The target is the HicB-like antitoxin of toxin-antitoxin system domain-containing protein.

Target sequence: MPVKYELIIYWSESDQAFIVEVPELPGCMADGQTYVEAVTNAEIIIREWIETAQELGRDIPTPKGRLIYA

Starting nanobody, numbered sequentially along the chain: QVQLVESGGGLVQAGGSLRLSCAASGFTDGIYYIAWFRRAPGKEREFVAAIIVLLGDTFYTDSVKGRFTISRDHAKNTVSLQMNSLRPEDTAVYYCAAARILFEDGDEEVYKYWGQGTRVTVSA

Every structure and outcome here comes from a computer prediction, with nothing measured in a lab.

## L55→I in CDR2

The binder's L55 rests against target I19 and M29. Does it matter where this side chain branches? L55→I is predicted to be neutral, so the starting design remains the reference, the best so far. Isoleucine keeps M29 but loses I19, while binder I52 slips off M29, suggesting that neither lost contact is essential.

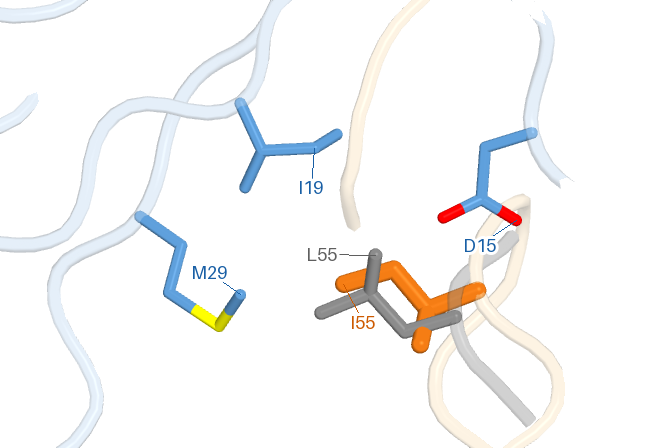
L55→I beside target D15, I19 and M29, with the old side chain gray, the new one orange and the target blue. The close-ups each come from a single predicted structure, whose polar contacts are dashed; the text follows the consensus of the predictions, so the two can differ.

## L102→I in CDR3

Binder L102 shares a backbone hydrogen bond with target G27. What does L102→I do? The mutant ranks about level with the reference and is set aside. Isoleucine only grazes target P26, G27 and W49, so other contacts apparently suffice without that bond.

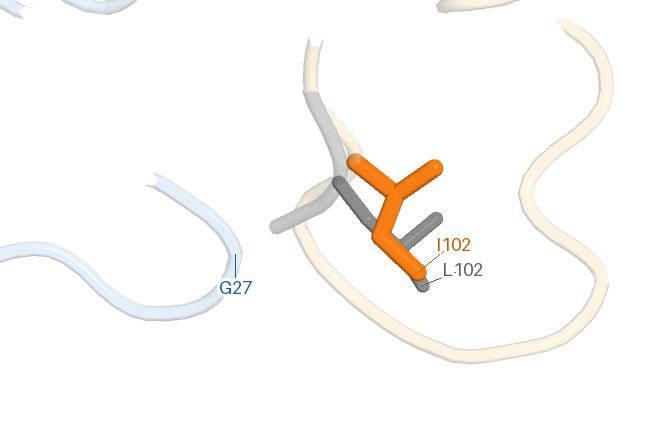
L102→I beside target G27.

## L54→P in CDR2

Can the binder take a rigid proline, L54→P, where leucine lies against target D15 and D31? The ranking hardly moves, and leucine stays. Proline retains only D15, which suggests that leucine gains little from touching the acidic D31.

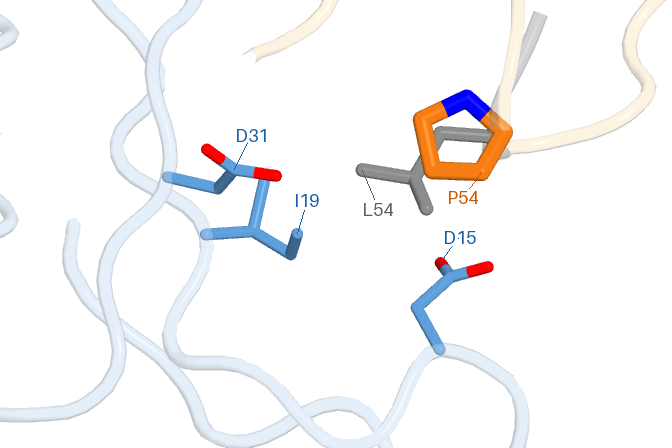
L54→P with target D15, I19 and D31.

## E109→R in CDR3

Binder E109 touches target L56 and forms a salt bridge with R58. What happens when E109→R reverses its charge? This mutant ranks better and becomes the reference.

Arginine keeps L56, though it puts a positive charge near R58. Elsewhere, binder Y32 takes over from I31 against target M29 and A30, and hydrogen bonds to D31. That rearrangement may outweigh the lost bridge.

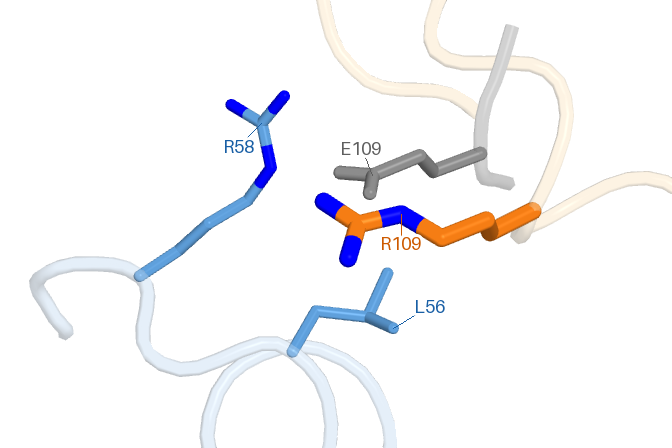
E109→R with target L56 and R58.

## I34→R in CDR1

Binder I34 has no consistent contact with the target. How does I34→R fare? The swap is predicted to be beneficial and joins E109→R in the reference. Arginine makes no lasting contact either, so the interface offers no explanation for the gain.

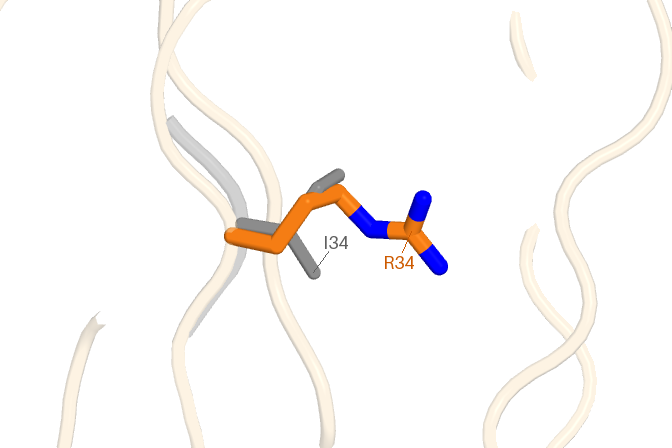
I34→R, with no target residue near enough to draw.

## R109→M in CDR3

Binder R109 now sits against target L56, close to the positive R58. What if R109→M removes its charge? The mutant ranks worse, and arginine stays. Methionine still touches L56, as glutamate and arginine do, so neither that contact nor simple charge pairing explains arginine's advantage.

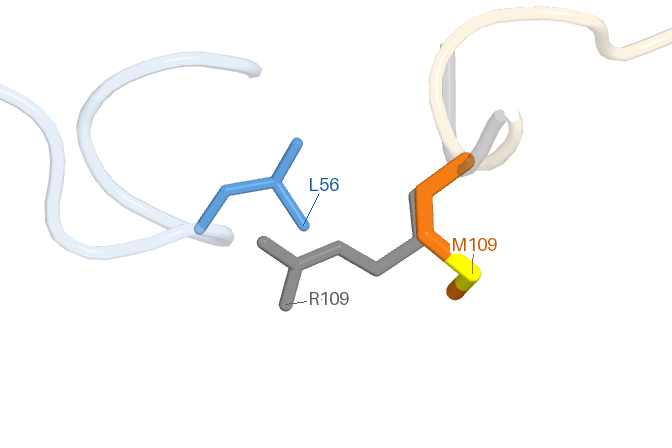
R109→M beside target L56.

## Y32→R in CDR1

Binder Y32 lies against target M29, A30 and I45, and hydrogen bonds to both the backbone and side chain of D31. How does Y32→R suit this partly acidic patch? It is predicted to be deleterious, and tyrosine is kept.

Arginine retains M29 and A30, adding a salt bridge to D31 and a hydrogen bond to the M29 backbone, but loses I45. Some CDR3 contacts shift too. Charge pairing probably cannot replace the ring's combination of packing and hydrogen bonding.

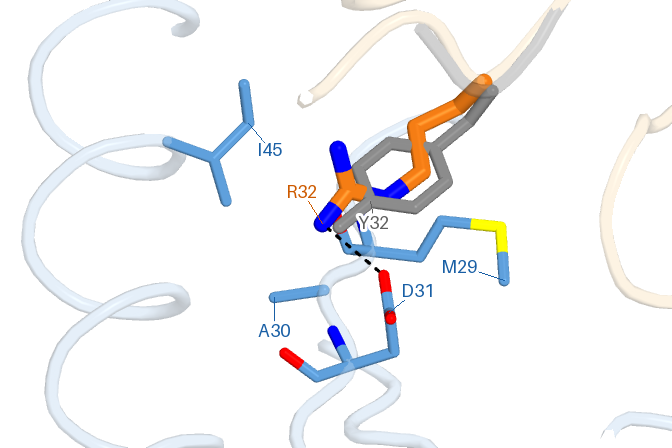
Y32→R among target M29, A30, D31 and I45.

## I101→W in CDR3

Binder I101 meets W49 and T52 on a target helix. What comes of offering them a larger surface with I101→W? This mutant ranks far worse and is dropped. Tryptophan adds target I45 and E48 to those contacts, while binder R100 loses E48. The bulky ring may crowd out its neighbor.

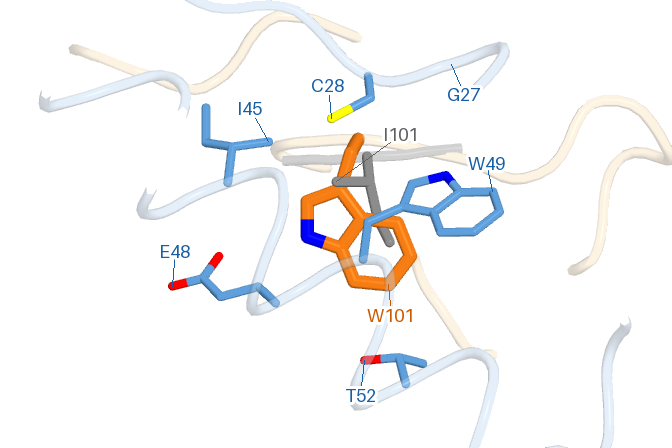
I101→W with target residues including I45, E48, W49 and T52.

## D107→K in CDR3

Binder D107 forms a salt bridge with target R58. Does D107→K behave like the charge reversal at 109? It is predicted to be strongly deleterious, so aspartate remains. Lysine brings its positive charge close to R58, and binder R109 is no longer near that residue. Repulsion in place of attraction likely unsettles the loop.

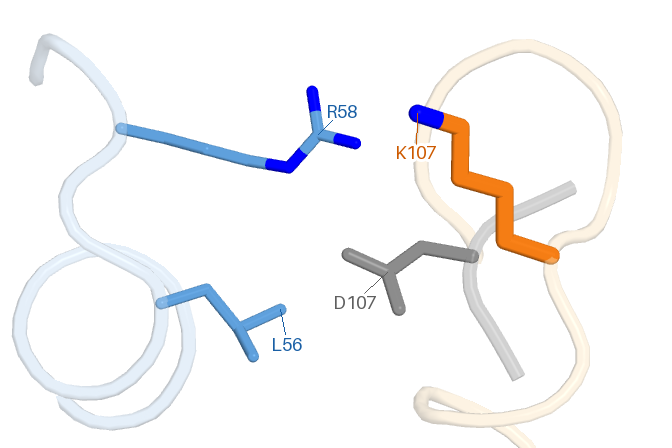
D107→K near target L56 and R58.

## G30→M in CDR1

Binder G30 only brushes target I45. Does adding a side chain through G30→M make a difference? The ranking is essentially unchanged, and glycine stays. Methionine reaches target N41, I44 and I45, but covering that patch seems to earn little.

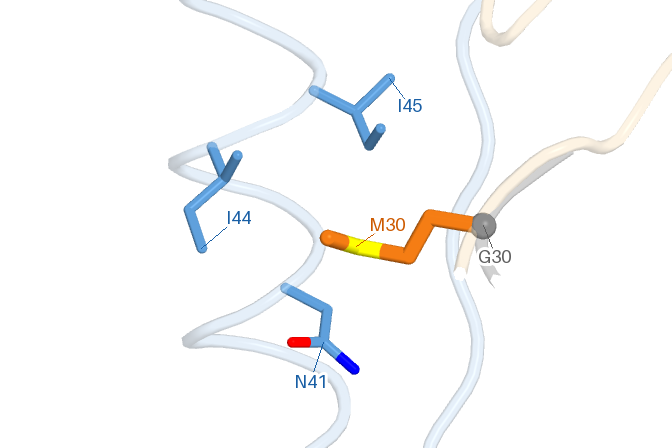
G30→M beside target N41, I44 and I45.

## V110→Y in CDR3

Binder V110 is just within reach of target T52 and L56. What about extending it with V110→Y? The mutant ranks far below the reference, which keeps valine. Tyrosine contacts T52, L56 and R58 and hydrogen bonds to R58, yet binder F103 loses target L56 and binder E104 loses target P26. The ring plausibly makes room for itself at the rest of the loop's expense.

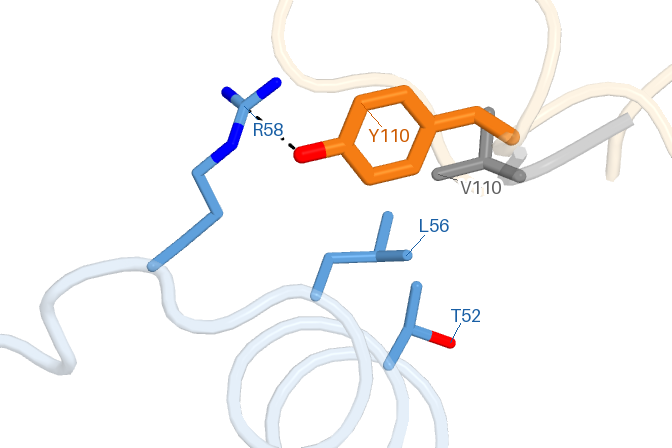
V110→Y with target T52, L56 and R58.

## G30→H in CDR1

Back at binder G30, with its faint contact to target I45, what does the polar ring of G30→H bring? The predicted effect is neutral, and the swap is not kept. Histidine lies against target N41 and I45. As with methionine, there appears to be room but little reward.

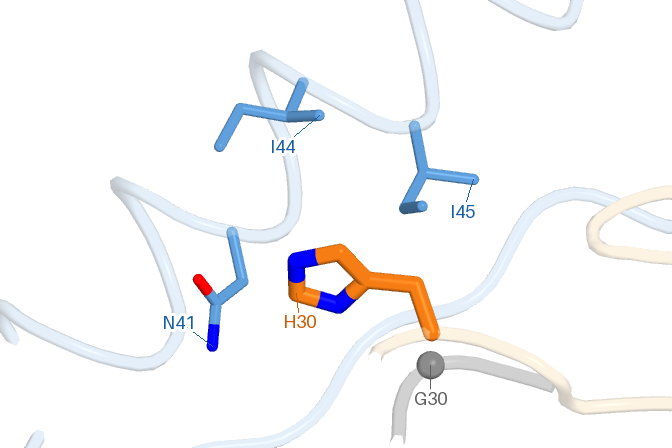
G30→H beside target N41, I44 and I45.

## I52→N in CDR2

Binder I52 now scarcely meets target M29. What follows when I52→N makes it polar? The mutant ranks better, and the swap is carried forward with E109→R/I34→R. Asparagine touches M29 just as lightly, so contacts do not explain the result. Perhaps it suits the loop's shape or exposure to water.

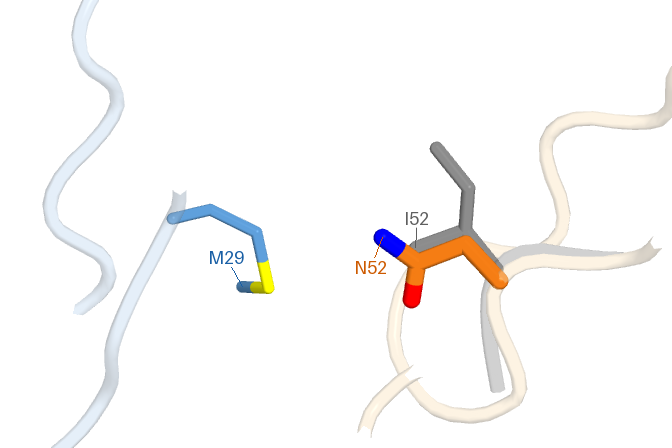
I52→N near target M29.

## F103→L in CDR3

Binder F103 nestles among target W49, T52, A53, L56 and R58. Will a smaller hydrophobic residue, F103→L, serve? The swap is predicted to be deleterious and is discarded. Leucine holds only W49, probably because it cannot span the pocket as the ring does.

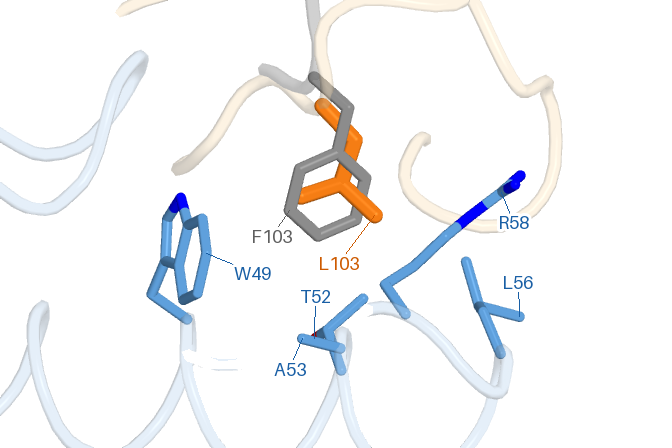
F103→L among target W49, T52, A53, L56 and R58.

## L54→K in CDR2

In the current reference, binder L54 touches target D15, I19 and D31. How do two acidic neighbors receive L54→K? The mutant ranks about the same, leaving leucine in place. Lysine contacts target D15 and M29 and forms a salt bridge with D31, but gives up I19. Gain and loss may cancel.

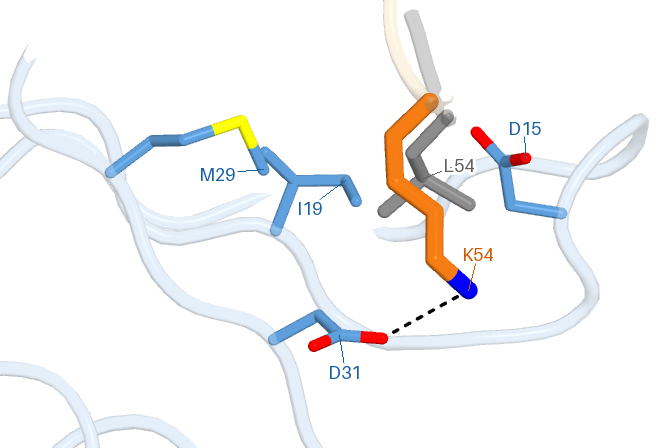
L54→K with target D15, I19, M29 and D31.

## F103→W in CDR3

Does the pocket around binder F103, lined by target W49, T52, A53, L56 and R58, suit the larger ring of F103→W? Tryptophan ranks worse, so the reference stands. It loses T52 and L56, suggesting that shape matters beyond being aromatic.

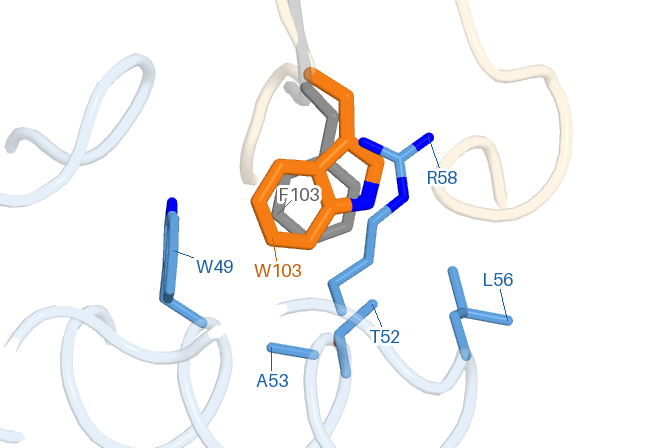
F103→W among target W49, T52, A53, L56 and R58.

## F103→V in CDR3

And if F103→V replaces the binder's ring in that same pocket with a compact, branched side chain? The prediction is deleterious, and phenylalanine stays. Valine keeps all of those contacts except target L56, while binder E104 leaves target P26 and takes over binder D105's salt bridge to R58. The loop seems to rearrange around a poorer fit.

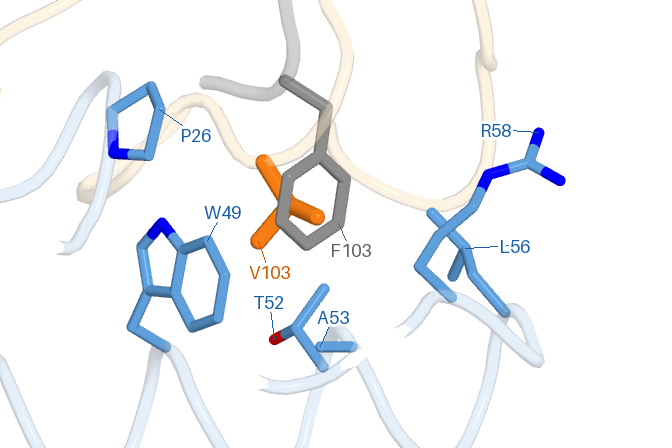
F103→V with target P26, W49, T52, A53, L56 and R58.

## Y32→N in CDR1

Binder Y32 covers target M29, A30, D31 and I45 while hydrogen bonding to D31. Can Y32→N do the job with a smaller polar group? This mutant ranks worse and is not adopted. Asparagine touches only M29 and is likely too short to make tyrosine's hydrogen bonds.

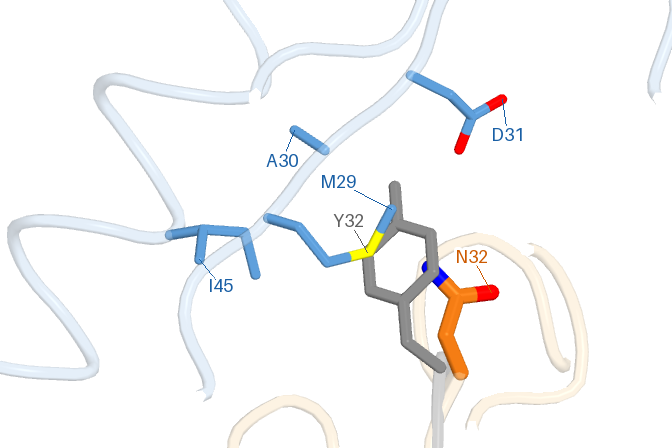
Y32→N among target M29, A30, D31 and I45.

## L54→H in CDR2

What does L54→H change where the binder's leucine meets target D15, I19 and D31? It is predicted to be neutral, and the reference holds. Histidine touches target D15 and M29, while binder L55 trades target I19 for E21. Taken with proline and lysine, this points to a tolerant position.

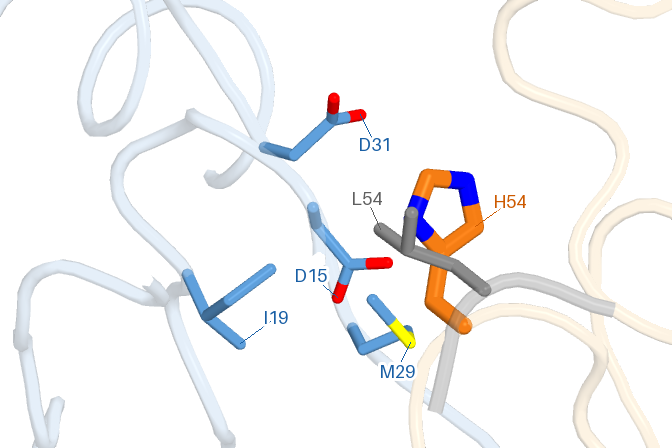
L54→H with target D15, I19, M29 and D31.

## What the target wants

The best design carries I34→R/I52→N/E109→R. It ranks far better than the start, and its interface is predicted with confidence.

Final sequence: QVQLVESGGGLVQAGGSLRLSCAASGFTDGIYYRAWFRRAPGKEREFVAAINVLLGDTFYTDSVKGRFTISRDHAKNTVSLQMNSLRPEDTAVYYCAAARILFEDGDERVYKYWGQGTRVTVSA

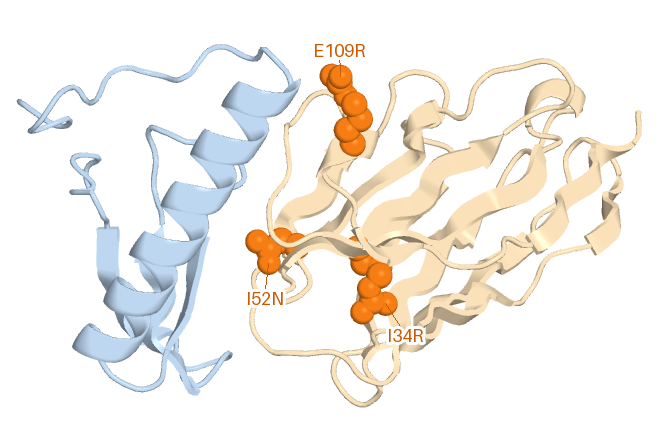
The final complex, with the target pale blue, the binder pale orange and the side chains of I34→R/I52→N/E109→R as orange spheres.

The predictions favor two well-fitted aromatic residues on the binder: tyrosine at 32, lying along the target's M29–D31 strand and hydrogen bonding to D31, and phenylalanine at 103, filling the pocket between target W49 and R58. They also prefer isoleucine to tryptophan at 101, against target W49 and T52, and an acidic residue at 107, facing R58. In the final model, binder Y33 and L102 also hydrogen bond to the target's G27 backbone, while binder R100 and D105 form salt bridges with target E48 and R58, respectively.

Arginine at binder positions 34 and 109 and asparagine at 52 are favored too, although their own contacts do not show why. Positions 30, 54, 55 and 102 accept the swaps tried without benefit. The predictions argue against large rings at 101 or 110, a positive charge at 107, and replacing Y32 or F103, even when the new side chain brings contacts of its own.